# Reading a nanobody interface on a tail fiber protein, substitution by substitution

The target is a tail fiber protein, possibly a single domain of it, and the binder is a nanobody. The site poses a mixed chemical problem. One helix presents two acids, E40 and E41, then runs into a small, largely apolar stretch at A44, V45 and G48, with H49 and Y52 beyond. Beside it, strands offer I67, T68, Y79 and F81. A binder must answer negative charge and greasy surface within a few residues of each other.

Every structure here is predicted, and every outcome is computed from such structures; nothing is measured at the bench. Numbering runs sequentially along each chain, not by an antibody scheme.

Target sequence: MKQALLTSYVKATGKRGSRIKVTGGINSAMYPFDSAISVEENHAVAAGHYVYEMNKMRGGDGRVWTITDGGSTPDTNGYAFIITLGTV
Starting nanobody: QVQLVESGGGLVQAEGSLRLSCLVSGDAQYPILIGWYRQAPGKQREFVARIIIGFGTEYADSVRGRFTISKDNSKKTLYLQMGSLQPEDTAVYYCRLFDGRWYWGQGTQVTVSS

Modelled complex:
Amino acid sequence: MKQALLTSYVKATGKRGSRIKVTGGINSAMYPFDSAISVEENHAVAAGHYVYEMNKMRGGDGRVWTITDGGSTPDTNGYAFIITLGTV
Amino acid sequence: QVQLVESGGGLVQAEGSLRLSCLVSGDAQYPILIGWYRQAPGKQREFVARIIIGFGTEYADSVRGRFTISKDNSKKTLYLQMGSLQPEDTAVYYCRLFDGRWYWGQGTQVTVSS
């Protein structure tokens, strides 16, 4: 089974630093942006944290979500990551 | 749990070449990001090269054109081919992996003599 996650940059406000928003299915989450690393790494790390949390919510069947591919979105506002459910 | 074991370090003459290996063992079957960092004496650890799933490779400017990162998924091994080595490349080289959590190897020493 495969799904897509979308990531996008969220600029800083007066109260919080910039973030990466990860959207999957009906849920989204925000992760800190680290200016010391590349844009691609920021998006990939945020997507990885999101998938880690998805897997924590899974019960008992021995399958986990893994990121198996990725790339920029057509409008260049963010990135897409392909997640695959399978045994490891 | 994931373990990263570097090898291939040693002493080499300036302008020489060296290939580092990083064997990935344990549960990290599908790394999102894997790469190399280095720490010279008295300096902070710095990025050298990485592979990001779906995006390809990135290099620090100081090594671009001289170093090549690659991986062999069947052997679960990351490589760093280092060419045109200079004394300023002398450092402990570390493998690093992210699969939702970060892991470091223990490092391998590279010494480039003039």

In the starting model, R50 of the binder forms a salt bridge with target E41, F55 reaches E40, G71, Y79 and F81, and F98 lies against V45, G48 and H49. Each mutant below is built on the incumbent, the best design so far, which at first is this starting nanobody.

## I53E with G100V

The predicted effect of I53E and G100V together on binding is detrimental, so the incumbent stays. In CDR2, I53 rests on target I67 and T68, while E53 keeps only a marginal contact with I67. In CDR3, G100 merely comes near G48, H49 and Y52, whereas V100 gains a real contact with Y52. A likely reason for the loss is that a charged side chain replaces a greasy one beside I67, though the pair is not separated.

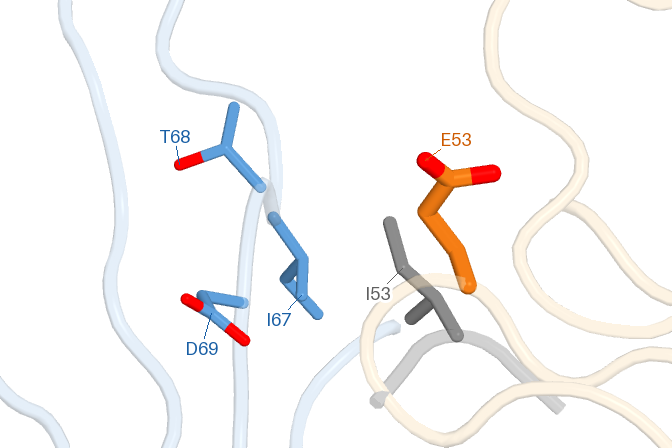
Close-up of I53E, with the old side chain in gray, the new one in orange and target residues I67, T68 and D69 in blue. In every panel, a dashed line is a polar contact in that particular model; the text follows the consensus of the predictions, so the two can differ.

## Q29S, F55G and E58D

Against the target, the Q29S, F55G and E58D mutant is predicted to perform worse than the incumbent, which is retained. S29 in CDR1 gives up Q29's contact with V88. In CDR2, G55 loses nearly everything F55 touches, keeping a faint contact with E40, and D58 loses E58's hydrogen bond to S38. The missing bulk at 55 probably hurts, but three contacts weaken at once and the blame cannot be divided.

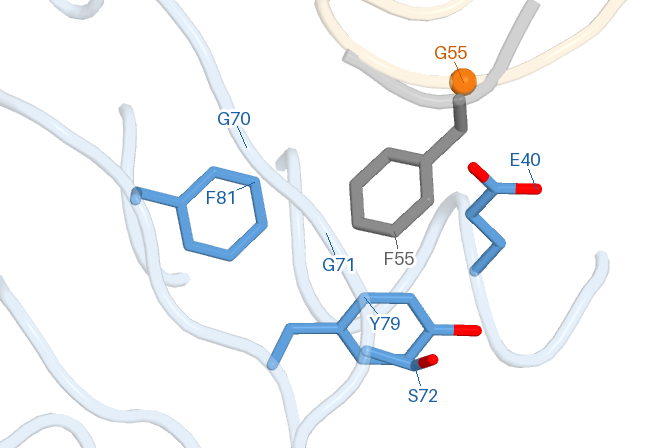
Close-up of F55G, with target residues E40, G70, G71, S72, Y79 and F81.

## F55Y with F98Y

In the mutant carrying F55Y and F98Y, the modelled bond with the target is far weaker than in the incumbent, and neither substitution is kept. F55 sits against E40, G71, Y79 and F81; F98, in CDR3, sits against V45, G48 and H49. The prediction does not settle on a reliable placement for the mutant, so there are no new contacts to read. Each tyrosine adds a polar hydroxyl to a ring in a largely apolar setting, which may contribute, but the model cannot show it.

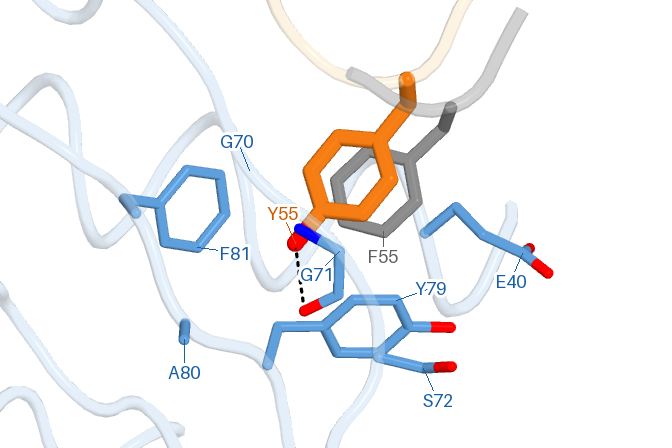
Close-up of F55Y, with target residues E40, G70, G71, S72, Y79, A80 and F81.

## L33I with F55M

Scored as a pair, L33I and F55M earn a predicted verdict of beneficial, and this mutant becomes the incumbent. L33 in CDR1 touches E41; I33 touches E41 and also A44. M55 keeps F55's contacts with E40, Y79 and F81 but drops G71. Both new side chains remain apolar, which plausibly suits these surfaces. Which of the two matters more is unresolved.

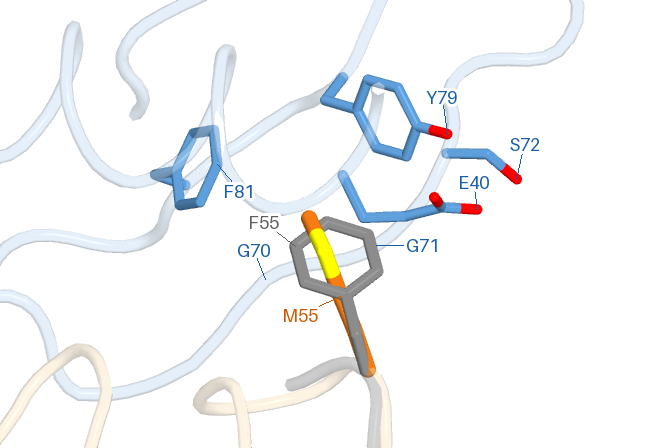
Close-up of F55M, with target residues E40, G70, G71, S72, Y79 and F81.

## R50K with I52D

The predicted binding verdict for R50K and I52D in the binder is much worsened, and the incumbent stands. Both positions are in CDR2. R50 contacts E41 and forms a salt bridge with it, while I52 lies on E40 and E41. No trustworthy pose emerges for the mutant, so the new contacts are unknown. Lysine preserves the positive charge at 50, but D52 brings a negative charge towards two acids, and repulsion is a reasonable suspicion.

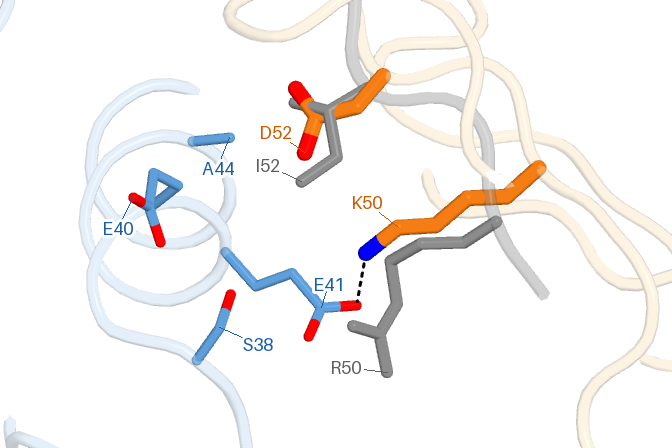
Close-up of I52D and R50K, with target residues S38, E40, E41 and A44.

## Y30I with I33P

For Y30I and I33P, the entry reads as a predicted regression from the incumbent, which remains in place. In CDR1, Y30 touches T68 in the incumbent; I30 shifts to G48, V51, Y52 and I67. P33 keeps E41 but loses A44. R96 gains a salt bridge with E41, while I53 loses I67, E58 loses its hydrogen bond to S38 and R101 loses Y52. The interface appears to rearrange, and its new contacts do not compensate in the prediction.

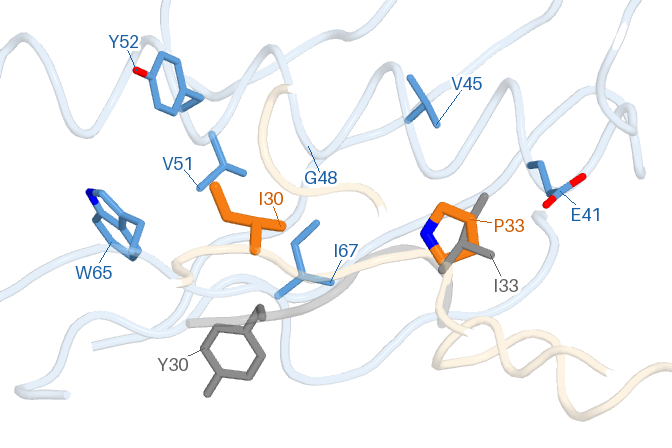
Close-up of Y30I and I33P, with the old binder laid onto the new pose and target residues E41, V45, G48, V51, Y52, W65 and I67.

## I32W with G100K

The predicted effect of I32W and G100K on binding is unfavorable, and neither is carried forward. I32 in CDR1 covers A44 and I67. W32 covers G48 and I67, and its side chain hydrogen-bonds to the backbone of A44. K100 makes firmer contact with Y52 than G100 does. Elsewhere, F98 loses G48 and E58 loses its bond to S38. Tryptophan's larger size may disturb the neighbouring fit, but the gained contacts alone would not foretell this result.

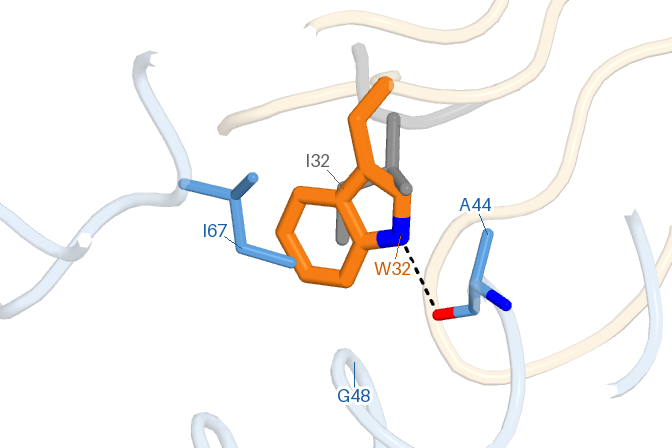
Close-up of I32W, with target residues A44, G48 and I67.

## M55K with W102R

Against the target, the M55K and W102R mutant is predicted to perform far worse than the incumbent, so M55 and W102 stay. M55 in CDR2 lies against E40, Y79 and F81; W102 in CDR3 lies against V45. The mutant has no dependable predicted pose. One plausible reason is that both substitutions put positive charge where the binder had been meeting apolar surface, and E40's proximity to position 55 is evidently not enough to rescue the pair.

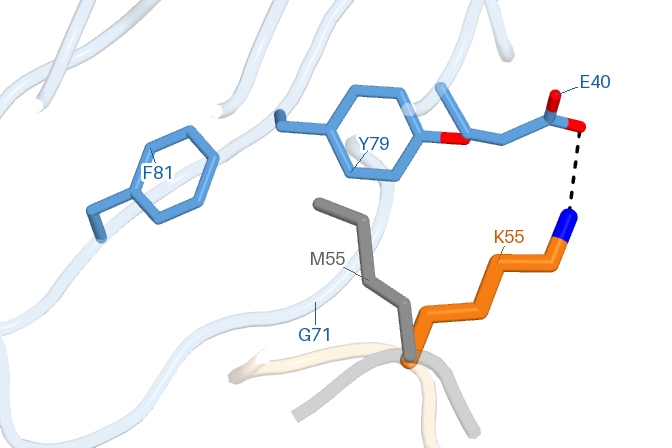
Close-up of M55K, with target residues E40, G71, Y79 and F81.

## R50N with F98V

In the R50N and F98V mutant, the modelled bond with the target is much weaker than in the incumbent, which holds its place. N50 still hydrogen-bonds to E41, but the salt bridge is gone. V98 is left with a slight contact with V45, where F98 also covers G48 and H49. R96 picks up a salt bridge with E41, without restoring the predicted binding. Lost charge pairing and lost aromatic bulk are both credible causes, and they arrive together.

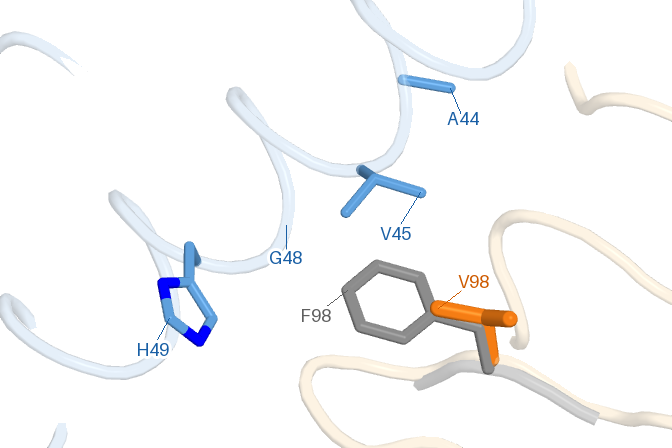
Close-up of F98V, with target residues A44, V45, G48 and H49.

## G100Y with R101M

Scored together, G100Y and R101M receive a predicted verdict of beneficial, and both enter the new incumbent. G100 in CDR3 only approaches the helix; Y100 lies on G48, V51 and Y52. The neighbouring R101 gives up its contact with Y52, and M101 has no steady partner. E58 also loses its bond to S38 and F98 loses G48. The aromatic surface of Y100 is the likeliest source of the gain, but R101M is not tested alone.

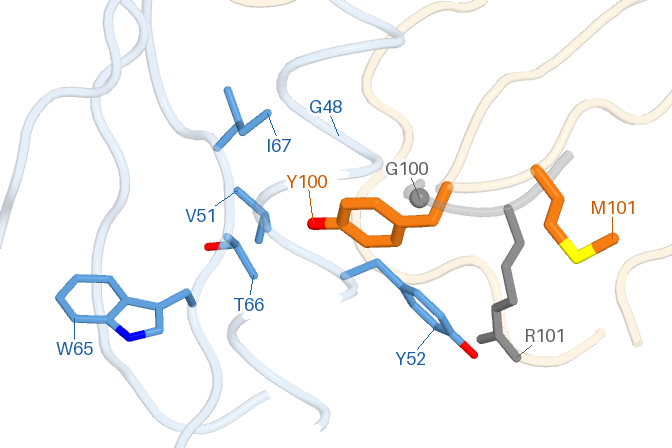
Close-up of G100Y and R101M, with target residues G48, V51, Y52, W65, T66 and I67.

## Q29I, Y30N and G56S

The predicted binding verdict for Q29I, Y30N and G56S in the binder is improved, and all three join the incumbent. In CDR1, I29 keeps Q29's contact with V88. Y30 rests on T66; N30 rests on T66 and I67, and its side chain hydrogen-bonds to the backbone of I67. In CDR2, neither G56 nor S56 has a steady target contact. The small polar N30 plausibly helps through its new bond, although the three are not separated.

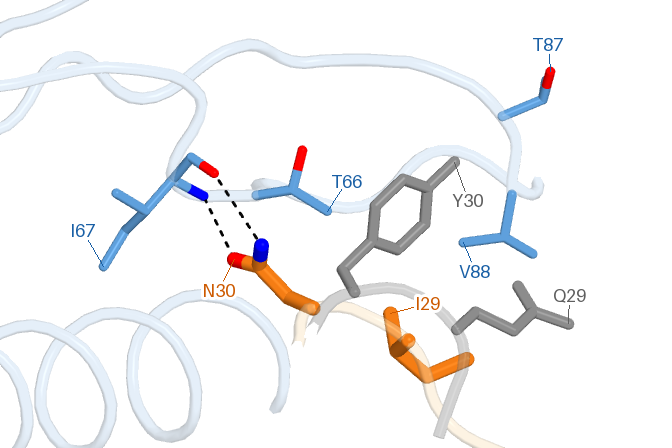
Close-up of Y30N and Q29I, with target residues T66, I67, T87 and V88.

## I29Q, R50N and I53M

For I29Q, R50N and I53M, the entry is a large predicted regression from the incumbent, which is unchanged. Q29 loses V88. N50 again replaces the salt bridge to E41 with a hydrogen bond. M53 keeps T68 but loses I67 and D69. E58 recovers its bond to S38 while sitting close to the like-charged E41. Losing the positive charge opposite E41 is a likely contributor, alongside the reduced contact at 53.

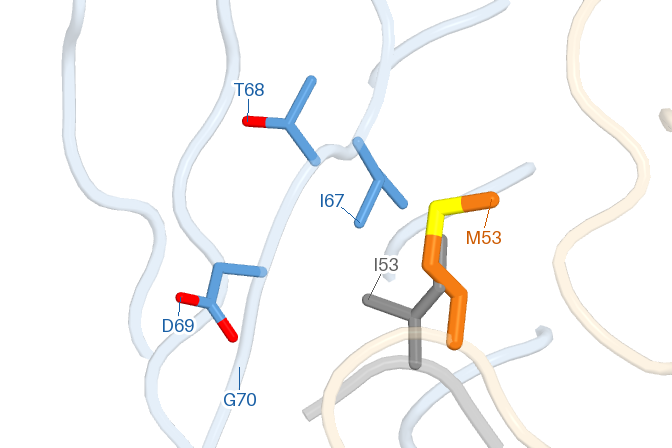
Close-up of I53M, with target residues I67, T68, D69 and G70.

## A28V, I53V and E58K

The predicted effect of A28V, I53V and E58K on binding is neutral, and the incumbent is kept. V53 retains I53's contacts with I67 and T68 but drops D69. Positions 28 and 58 have no steady target contact before or after, and N30 loses its contact with I67. Valine is still apolar and only slightly smaller than isoleucine, which probably explains why the change at 53 is tolerated here.

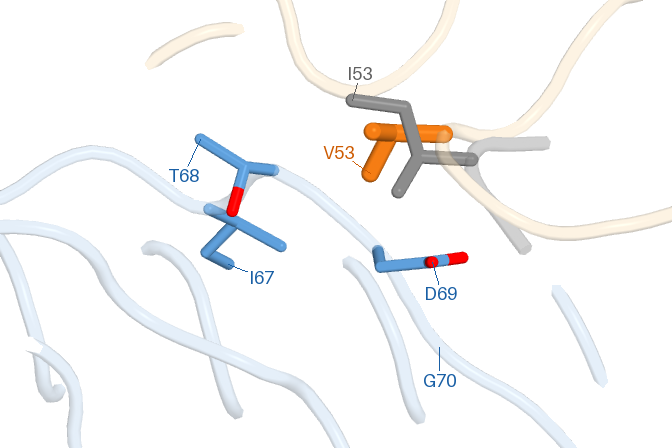
Close-up of I53V, with target residues I67, T68, D69 and G70.

## P31I with Y100N

Against the target, the P31I and Y100N mutant is predicted to perform on a par with the incumbent, so neither is adopted. Y100 lies on G48 and Y52; N100 keeps Y52 and hydrogen-bonds to H49. In CDR1, neither P31 nor I31 has a steady target contact. The new polar bond may offset the lost aromatic surface, but a hidden contribution from P31I cannot be excluded.

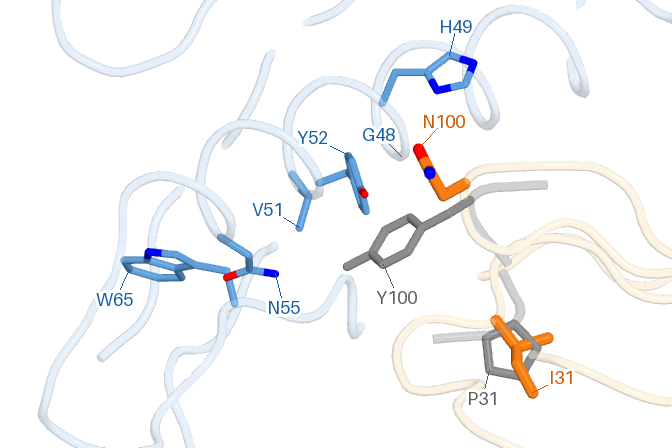
Close-up of Y100N and P31I, with target residues G48, H49, V51, Y52, N55 and W65.

## A28V with P31I

In the A28V and P31I mutant, the modelled bond with the target is stronger than in the incumbent, and both substitutions are carried forward. Neither position has a steady target contact, before or after, and I29 even loses V88. The contacts therefore do not explain the gain. An indirect effect on CDR1 is possible, but nothing in the interface demonstrates it.

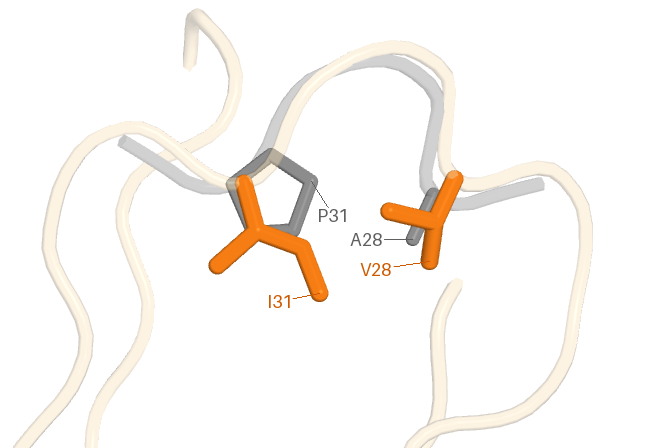
Close-up of A28V and P31I, with no target residue close enough to be drawn.

## F98Q with Y100F

Scored as a pair, F98Q and Y100F receive a predicted verdict of strongly detrimental, and the incumbent stays. F98 touches V45 and H49; Q98 keeps only V45. F100 retains Y52 and adds H49. N30 now hydrogen-bonds to the backbone of W65 but loses I67, while I33 loses A44. Replacing an apolar aromatic ring with a polar chain at 98 is a plausible cause, given that F100 keeps its footing.

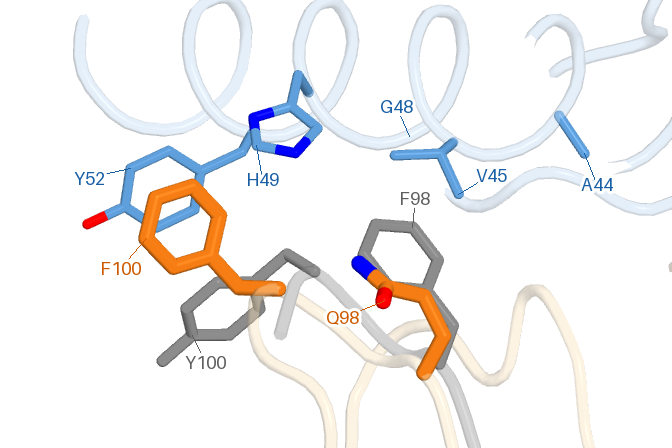
Close-up of F98Q and Y100F, with target residues A44, V45, G48, H49 and Y52.

## I33N with F98I

The predicted binding verdict for I33N and F98I in the binder is much worsened, and neither is kept. N33 holds E41 but loses A44; I98 holds V45 but loses H49. R96 gains a salt bridge with E41, and the backbone of Y100 hydrogen-bonds to H49, yet W102 loses V45. I98 is apolar but lacks an aromatic ring, and N33 is polar; either could plausibly weaken the fit.

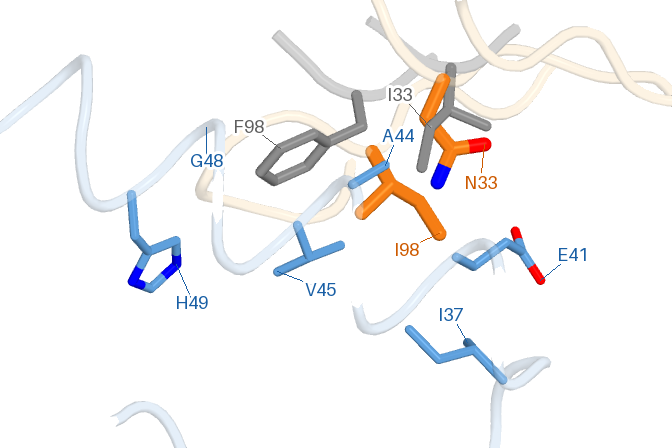
Close-up of F98I and I33N, with target residues I37, E41, A44, V45, G48 and H49.

## G54S with Y100F

For G54S and Y100F, the entry is no predicted change from the incumbent, which is retained. In CDR2, G54 barely meets D69, G70 and G71, whereas S54 hydrogen-bonds to D69 and to the backbone of T68. F100 covers G48, V51 and Y52. Against these gains, N30 loses I67 and I53 loses T68. An aromatic ring persists at 100, which may be why losing the tyrosine hydroxyl costs little.

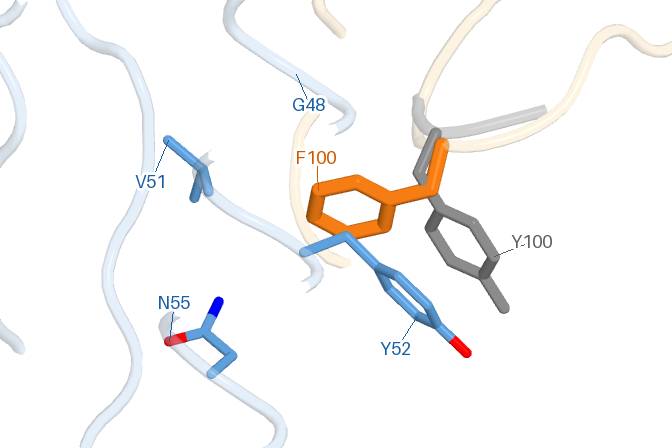
Close-up of Y100F, with target residues G48, V51, Y52 and N55.

## The design that stands

The best design is the mutant that added A28V and P31I. It also carries Q29I, Y30N, L33I, F55M, G56S, G100Y and R101M, and is predicted to bind far better than the starting nanobody.

Final nanobody: QVQLVESGGGLVQAEGSLRLSCLVSGDVINIIIIGWYRQAPGKQREFVARIIIGMSTEYADSVRGRFTISKDNSKKTLYLQMGSLQPEDTAVYYCRLFDYMWYWGQGTQVTVSS

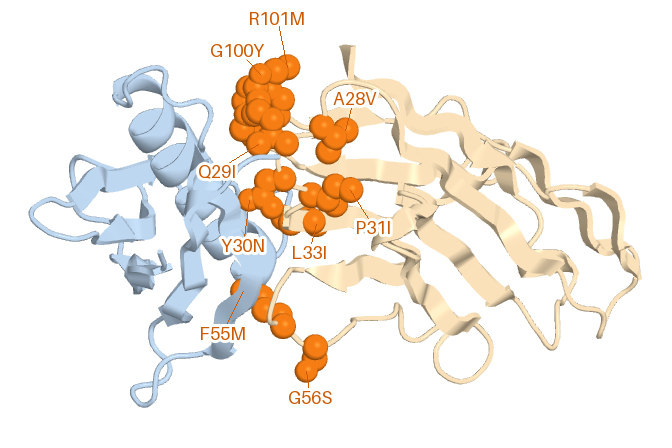
The whole final complex, with the target in pale blue, the binder in pale orange and the side chains that differ from the start as orange spheres.

## What this target wants from a binder

The predictions favor a positive charge facing E41, supplied by R50. Both mutants with N50 fall far behind, even though asparagine still bonds to E41. K50 appears only beside I52D, so lysine itself remains unjudged. Next to R50, keep I52 apolar; an acid facing E40 and E41 is a poor prospect.

F98 is the clearest aromatic position. Tyrosine, valine, glutamine and isoleucine there all belong to much weaker predicted mutants, though always with a partner substitution. Position 100 is more forgiving: tyrosine arrives with a gain, and phenylalanine and asparagine each appear in a mutant that holds level. F100 does so beside G54S, which makes F98Q the stronger suspect in the earlier pair. W102 is best left alone, since its only replacement, arginine, comes with a large loss.

Towards the strands, position 53 favors a branched apolar side chain: isoleucine, or valine at little apparent cost. Glutamate and methionine both occur in losing combinations. Position 55 favors methionine over glycine, tyrosine or lysine, again without isolated tests. In CDR1, isoleucine at 33 reaches E41 and A44 better than proline or asparagine does, and N30 can bond to the backbone of I67.

Finally, not every contact deserves protection. The bond from E58 to S38 and the contact between residue 29 and V88 each disappear in a mutant that improves. Nor does a new bond guarantee a gain, as S54 shows. The predictions favor preserving the charge at 50 and the apolar core around it, then testing substitutions singly wherever a pair leaves the credit unsettled.